The target is subunit F of the ATP synthase from Tissierellales.

Target sequence: MISFAISRNRDVLRGLRLSGIDGVFCKDKNDLKTNFLETKEKKNIGLIILTEPDFNEIEEEVTKVKIKNSLPLIVTIPGINGLEDKNFILKYIKDSIGLKI

Starting binder sequence: SNDLILKAMFSAYALIAILKAGGPEALAEQVDGLDDDGLENILSVAEEVRKHGILGDPEDVAAFMEEVREILAERKRRRQ

Here is the predicted structure of the unmutated complex.
């Protein structure tokens, strides 16, 4: 089983590479929809990862797959905006444990 | 850097989601190609996220950390 990410955000895709998660960059909603519809048909992909903003953009298409209760599984993670407030918290963590950026 | 920490946070969230959706087997398969240092880095970020209550369900983060620690322990046993 392979996990695969589909996102309009390059930084998310680069981050997911740290855990060996491959993905595809989408330039807009139409790309997002097209890549999702193609990826859901690939037999070797057991899990598709979307950010919450990307999921919301194509929610209708994603929901149709989720209600089938079959592979691939669809999971969501916070998008870049959901983590922007976290940069303040990340700095606090670094100062708390003595790490320097 | 902040960039590396942010990337590790995205990875931790994704791996937590993989564990929750596909169980320990899916997680183990996903991280099979990561070396111990890579897993240790992700584990360190997950611990700081959990300590400070930053994001996610603390129980999900704890379960993820336990599974990663078991994977690392198994790798150490196989090298002995």

All structures and effects described here are computed predictions, and no binding has been measured.

## Mutant 1

With Ser1Val and Glu48Tyr in the binder, the modelled interface deteriorates. In the parent sequence, the best design so far, Ser1 grazes target Lys94, while Glu48 on helix 3 lies against target Ile93 and Ile97. The mutant cannot be placed reliably on the target, so there are no new contacts to interpret.

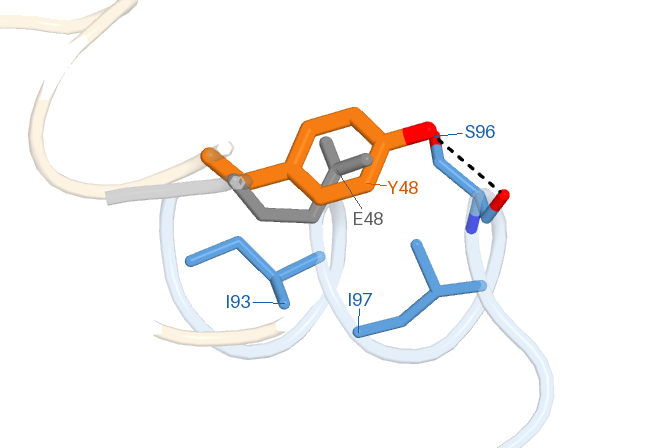
Glu48Tyr, with the old side chain in gray, the new one in orange, and target Ile93, Ser96 and Ile97 in blue. The close-ups each come from a single predicted structure, whose polar contacts are dashed; the discussion ignores those that don't recur across predictions.

## Mutant 2

Ala8Leu, on helix 1, greatly improves the modelled interface. Alanine scarcely reaches target Leu18, whereas leucine packs against both Leu18 and Leu99, probably burying more hydrophobic surface. Leu8 enters the parent sequence.

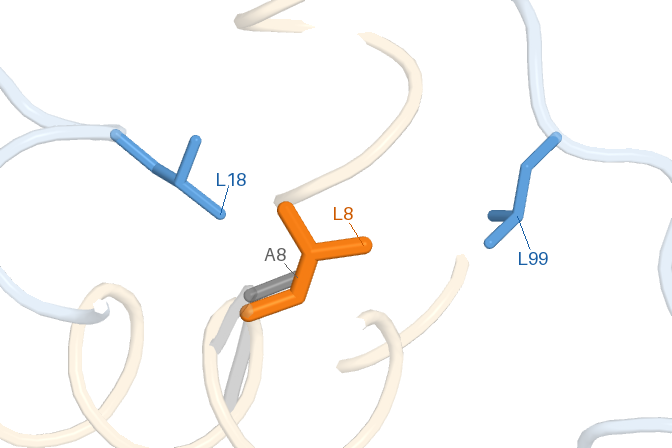
Ala8Leu beside target Leu18 and Leu99.

## Mutant 3

When Leu4Ala and Ala17Ser are combined on helix 1, the modelled interface deteriorates sharply. Residue 4 loses target Leu99 and only brushes Ile101, and binder Lys7 loses target Leu18. Ala17 rests on target Val75, but the polar serine only skims Val75 and Ile77. Either mutation could cost hydrophobic packing.

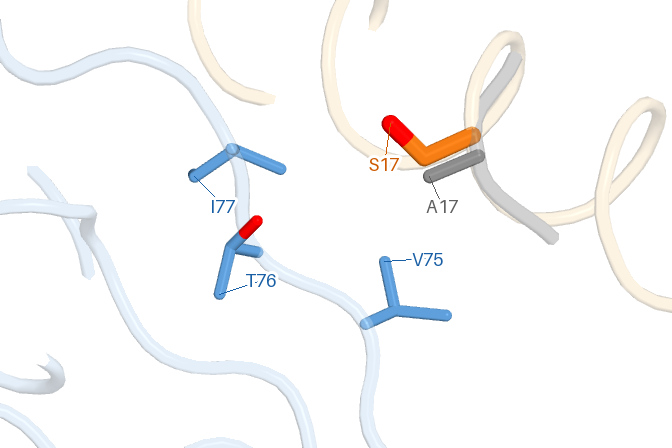
Ala17Ser near target Val75, Thr76 and Ile77.

## Mutant 4

Leu4Ser alone makes the modelled interface deteriorate. Leucine packs against target Leu99, while serine finds no lasting partner, which suggests that the nonpolar side chain is useful. Binder Glu29 also loses its hydrogen bond to the backbone of target Met1.

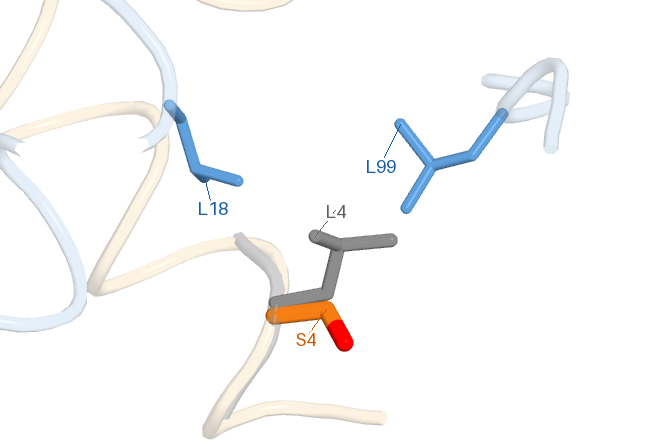
Leu4Ser with target Leu18 and Leu99.

## Mutant 5

Phe10Tyr and Tyr13Met come together on helix 1, and the modelled interface improves. Residue 10 keeps target Val12 and trades Gly79, Ile80 and Leu83 for Asp11, a polar neighbor that may suit the new hydroxyl. Residue 13 keeps target Ile77 and Pro78 but leaves Leu83. This comparison cannot divide the credit, and both mutations are carried forward.

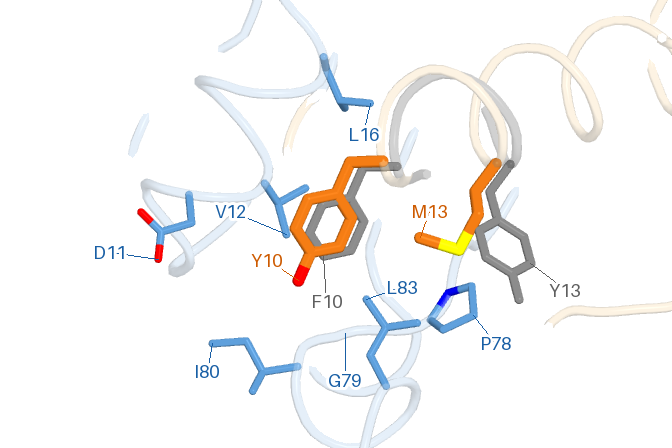
Phe10Tyr and Tyr13Met among target Asp11, Val12, Pro78, Ile80 and Leu83.

## Mutant 6

Leu4Phe and Ala21Tyr add aromatic rings to helix 1, and the modelled interface deteriorates. Phe4 reaches target Leu18 as well as Leu99, and Tyr21 presses on target Leu73 and Val75, which alanine only grazes. However, binder Ile18 shifts from target Leu47 to Ser3, and binder Gln30 loses its hydrogen bond to that serine. The added bulk may disturb the surrounding fit.

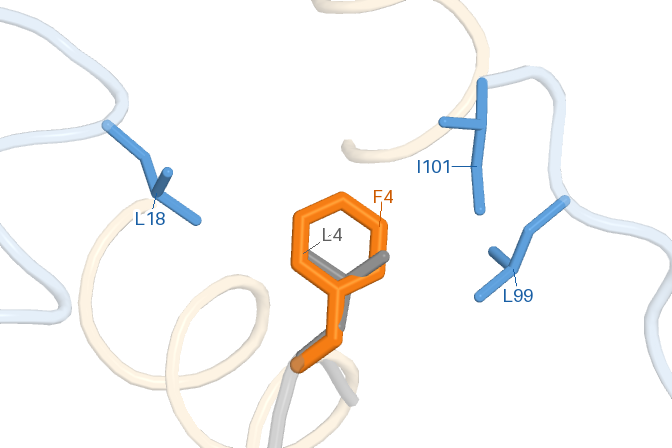
Leu4Phe next to target Leu18, Leu99 and Ile101.

## Mutant 7

Tyr10Leu causes a large deterioration of the modelled interface. Leucine retains target Val12 but contacts Gly15 in place of Asp11, and binder Ser11 loses a hydrogen bond to target Ser19. A short, branched side chain seems a poor substitute for the ring.

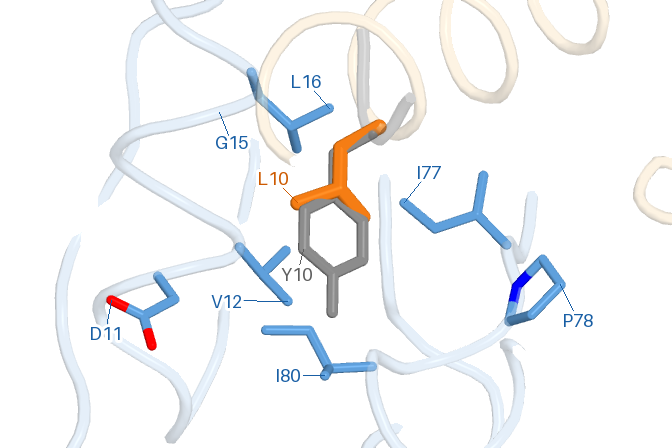
Tyr10Leu with nearby target residues, including Asp11, Val12 and Gly15.

## Mutant 8

Under Ile18Leu, on helix 1, the modelled interface deteriorates. Isoleucine sits against Leu47 on a target strand, while leucine makes only glancing contact with target Leu47 and Ser3. Binder Leu55 gains target Pro78, evidently without compensating. Since these side chains are isomers, the position of the branch probably matters.

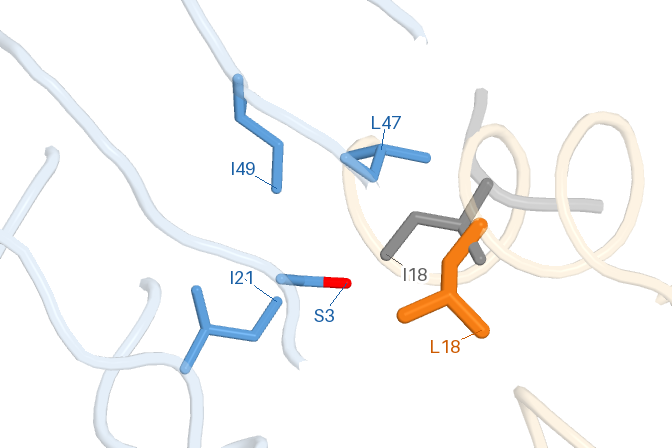
Ile18Leu facing target Ser3, Ile21, Leu47 and Ile49.

## Mutant 9

Glu48Ser with Ile54Glu leaves the modelled interface essentially unchanged, so the parent sequence stays. The short serine largely withdraws from target Ile93 and Ile97, while loop residue 54 still meets target Ile89. New contacts, from binder Leu6 to target Lys86 and from binder Met9 and Met13 to target Ile80, may offset the loss.

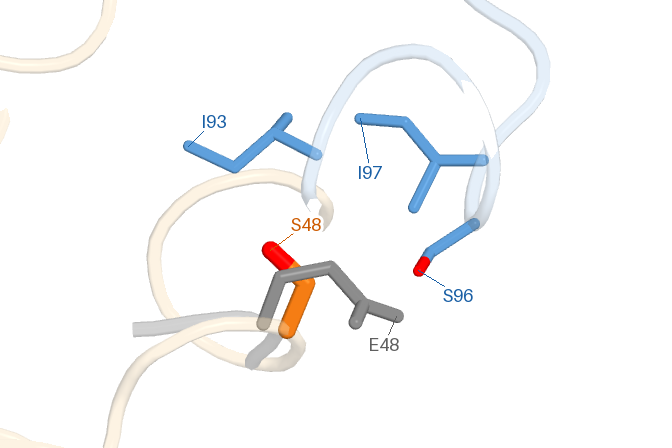
Glu48Ser opposite target Ile93, Ser96 and Ile97.

## Mutant 10

Glu29Ala on helix 2 is paired with Val45Leu on helix 3, and the modelled interface deteriorates. Residue 29 gives up a faint contact with target Met1. Leu45 packs against target Ile93, whereas valine merely brushes Ile97. Binder His52 loses target Tyr92, but other contacts form, so the cause is unclear.

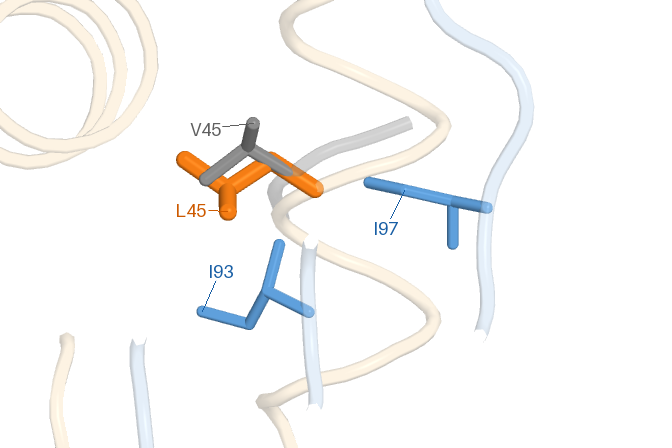
Val45Leu alongside target Ile93 and Ile97.

## Mutant 11

With Ala21Asp and Glu48Ala, the modelled interface deteriorates. Asp21 brings a charge against target Val75, in a nonpolar patch that alanine hardly touches. Residue 48 loses its packing against target Ile93 and Ile97, and binder Gln30 loses a hydrogen bond to the backbone of target Gly20. Stripping water from the aspartate may be costly, though its effect is not isolated.

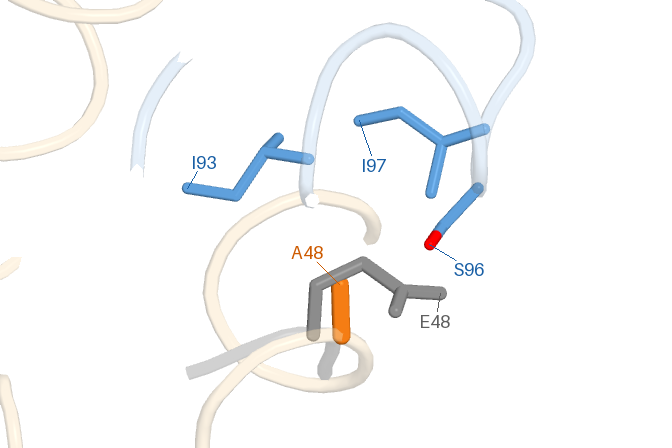
Glu48Ala near target Ile93, Ser96 and Ile97.

## Mutant 12

Tyr10Phe removes only a hydroxyl, and the modelled interface deteriorates. The ring stays on target Val12 but exchanges Asp11 for Ile80. Because binder Met13 remains, this mutant isolates a benefit of tyrosine, plausibly its polar tip near target Asp11.

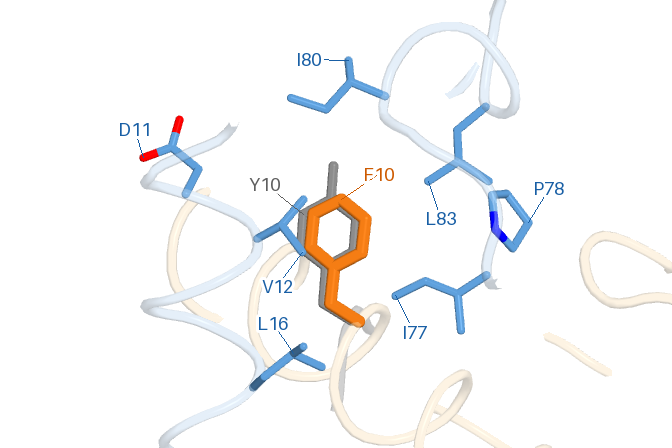
Tyr10Phe amid target residues including Asp11, Val12 and Ile80.

## Mutant 13

Gly56Val, in a binder loop, improves the modelled interface and joins the parent sequence. Glycine has no stable target contact. Valine touches target Pro78 only lightly, but binder Leu55 now packs against that proline. The benefit may be indirect, since replacing glycine restricts a loop's flexibility.

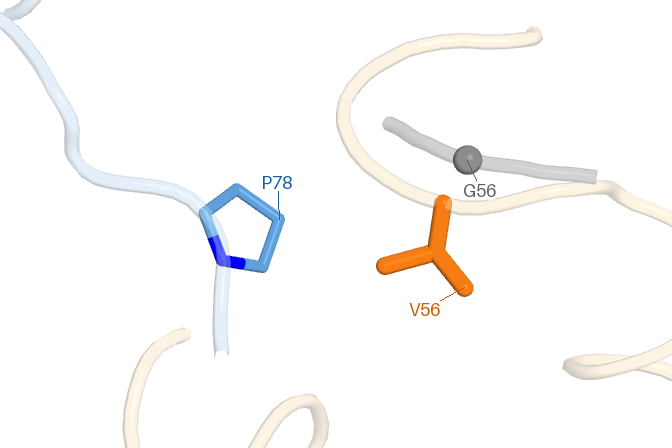
Gly56Val beside target Pro78.

## Mutant 14

After Leu6Arg on helix 1, the modelled interface deteriorates. Arginine keeps target Leu90, gives up Lys86 and forms a salt bridge with Asp11. Meanwhile, binder Asn2, Leu4 and Met9 lose target Leu90, Ile101 and Ile89, respectively. The charge pair apparently does not repay the lost packing.

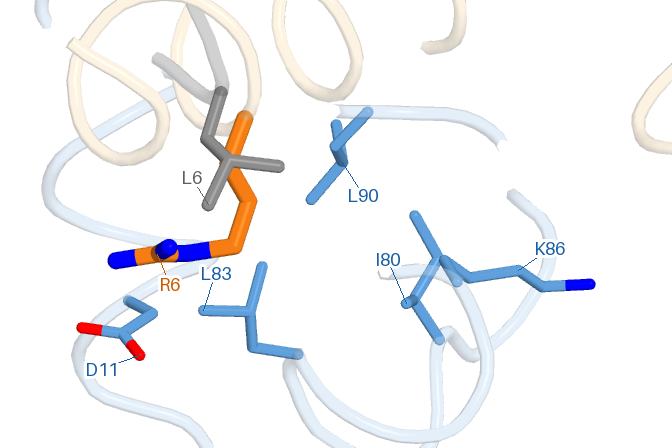
Leu6Arg with target Asp11, Ile80, Leu83, Lys86 and Leu90.

## Mutant 15

Leu8Val makes little difference to the modelled interface and is not retained. Leucine rests on target Leu18, while valine only grazes Leu18 and Leu99. Contacts alone do not explain why valine suffices when alanine fares so much worse, though its extra nonpolar bulk may help.

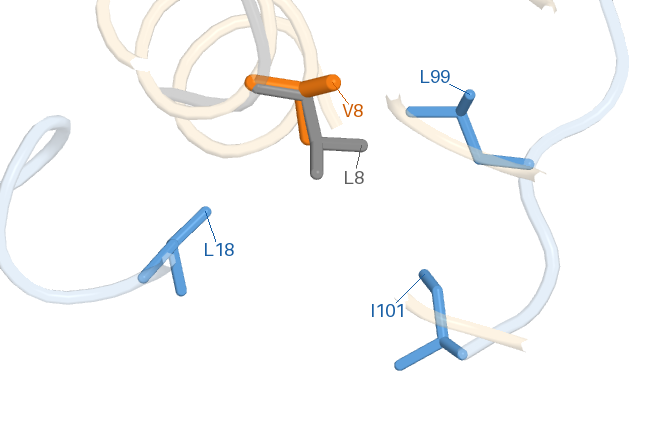
Leu8Val near target Leu18, Leu99 and Ile101.

## Mutant 16

With Leu15Tyr on helix 1, the modelled interface deteriorates severely. Tyrosine preserves leucine's packing against target Ser19 and adds hydrogen bonds to it. However, binder Ser11 and Gln30 lose their bonds to that residue's backbone, and binder Ile54 loses target Ile89. The larger side chain seems to disrupt an existing polar network.

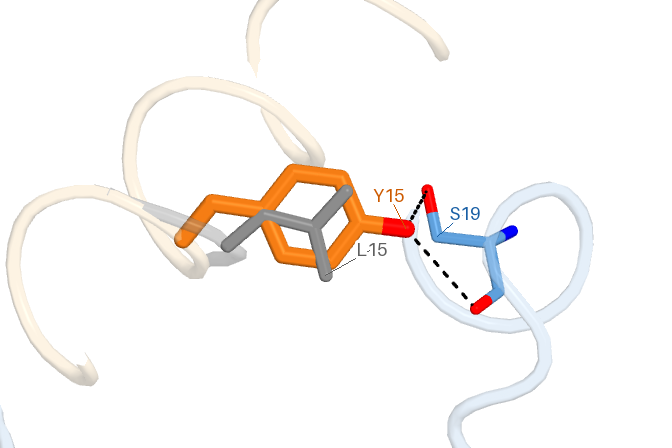
Leu15Tyr next to target Ser19.

## Mutant 17

Tyr10Met makes the modelled interface deteriorate greatly. Methionine keeps target Val12 and Ile80 but, like leucine, swaps Asp11 for Gly15. Binder Glu48 also loses target Ser96. Both aliphatic replacements cost more than phenylalanine does, suggesting that the ring matters as well as the hydroxyl.

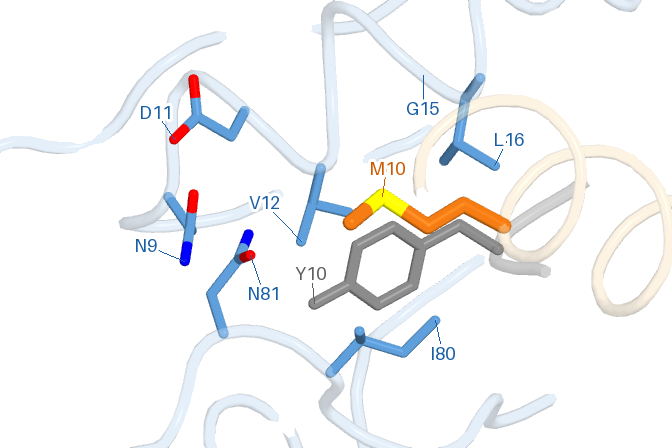
Tyr10Met among target residues including Asp11, Val12, Gly15 and Ile80.

## Mutant 18

Asn2Ala alters the start of helix 1, and the modelled interface holds steady. Either side chain packs against target Leu90, so the amide appears dispensable, although binder Ile54 loses target Ile89. The parent sequence keeps Asn2.

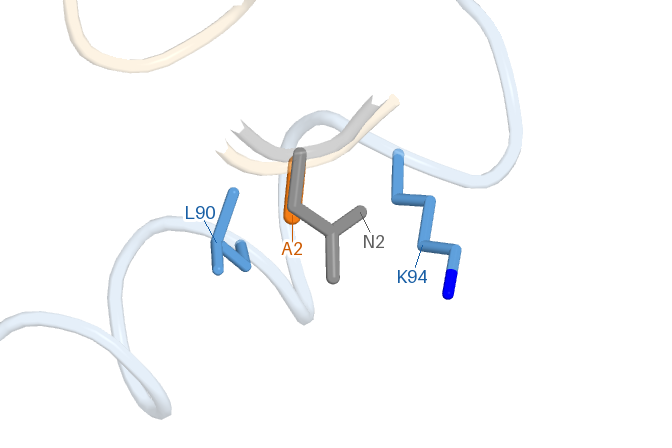
Asn2Ala beside target Leu90 and Lys94.

## Mutant 19

Ser11Ala and Glu48Asp together bring a steep deterioration of the modelled interface. Ser11 hydrogen-bonds to target Ser19 and to the backbone of Gly15 and Ser19. Alanine lacks the hydroxyl and instead leans on target Leu18. Asp48 preserves contact with target Ile93 and Ser96, so the lost bonds are the likelier cause, though neither mutation is tested alone.

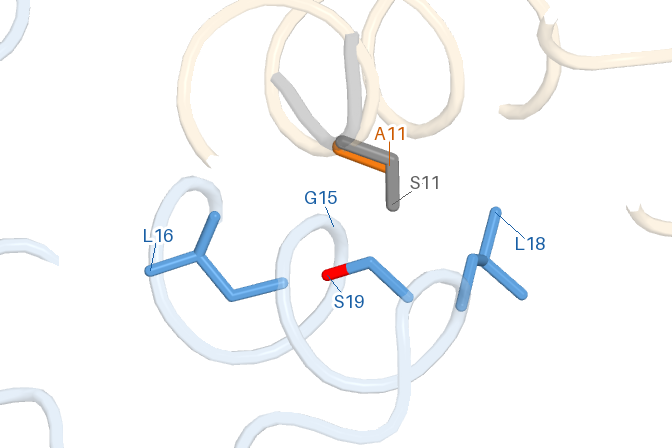
Ser11Ala facing target Gly15, Leu16, Leu18 and Ser19.

## What the predictions favor

The best design of the series carries Ala8Leu, Phe10Tyr, Tyr13Met and Gly56Val. Its modelled interface is confidently predicted and much improved over the start.

Final binder sequence: SNDLILKLMYSAMALIAILKAGGPEALAEQVDGLDDDGLENILSVAEEVRKHGILVDPEDVAAFMEEVREILAERKRRRQ

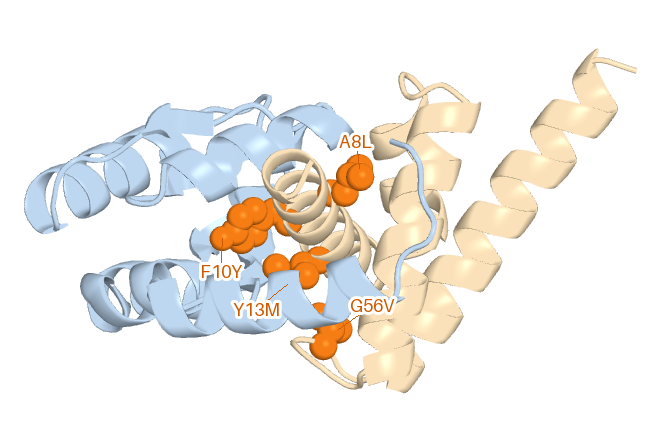
The final complex, with the target in pale blue, the binder in pale orange and the side chains that differ from the start as orange spheres.

The predictions favor an interface carried mainly by binder helix 1 and rich in nonpolar side chains. These include leucine or valine at position 8 near target Leu18, leucines at 4 and 6, and isoleucine at 18 against target Leu47 and Ile49. Binder Met13 and Ala17 cover target Ile77, Pro78 and Val75, although their separate contributions are untested. In the binder loop, valine is preferred to glycine at 56, near target Pro78.

Polar groups are favored at specific sites. Position 10 does best with tyrosine beside target Asp11 and Val12. Binder Ser11 and Gln30 supply hydrogen bonds around target Ser19, with binder Leu15 packed alongside. Binder position 2 appears more tolerant, as do 48 and 54 in one paired mutant.

The models argue against aliphatic residues at binder position 10, serine at 4, arginine at 6 and tyrosine at 15, and less certainly against bulk or charge at 21. For this target, they favor preserving the hydrophobic fit and the network around target Ser19 over adding a salt bridge or hydrogen bond at their expense.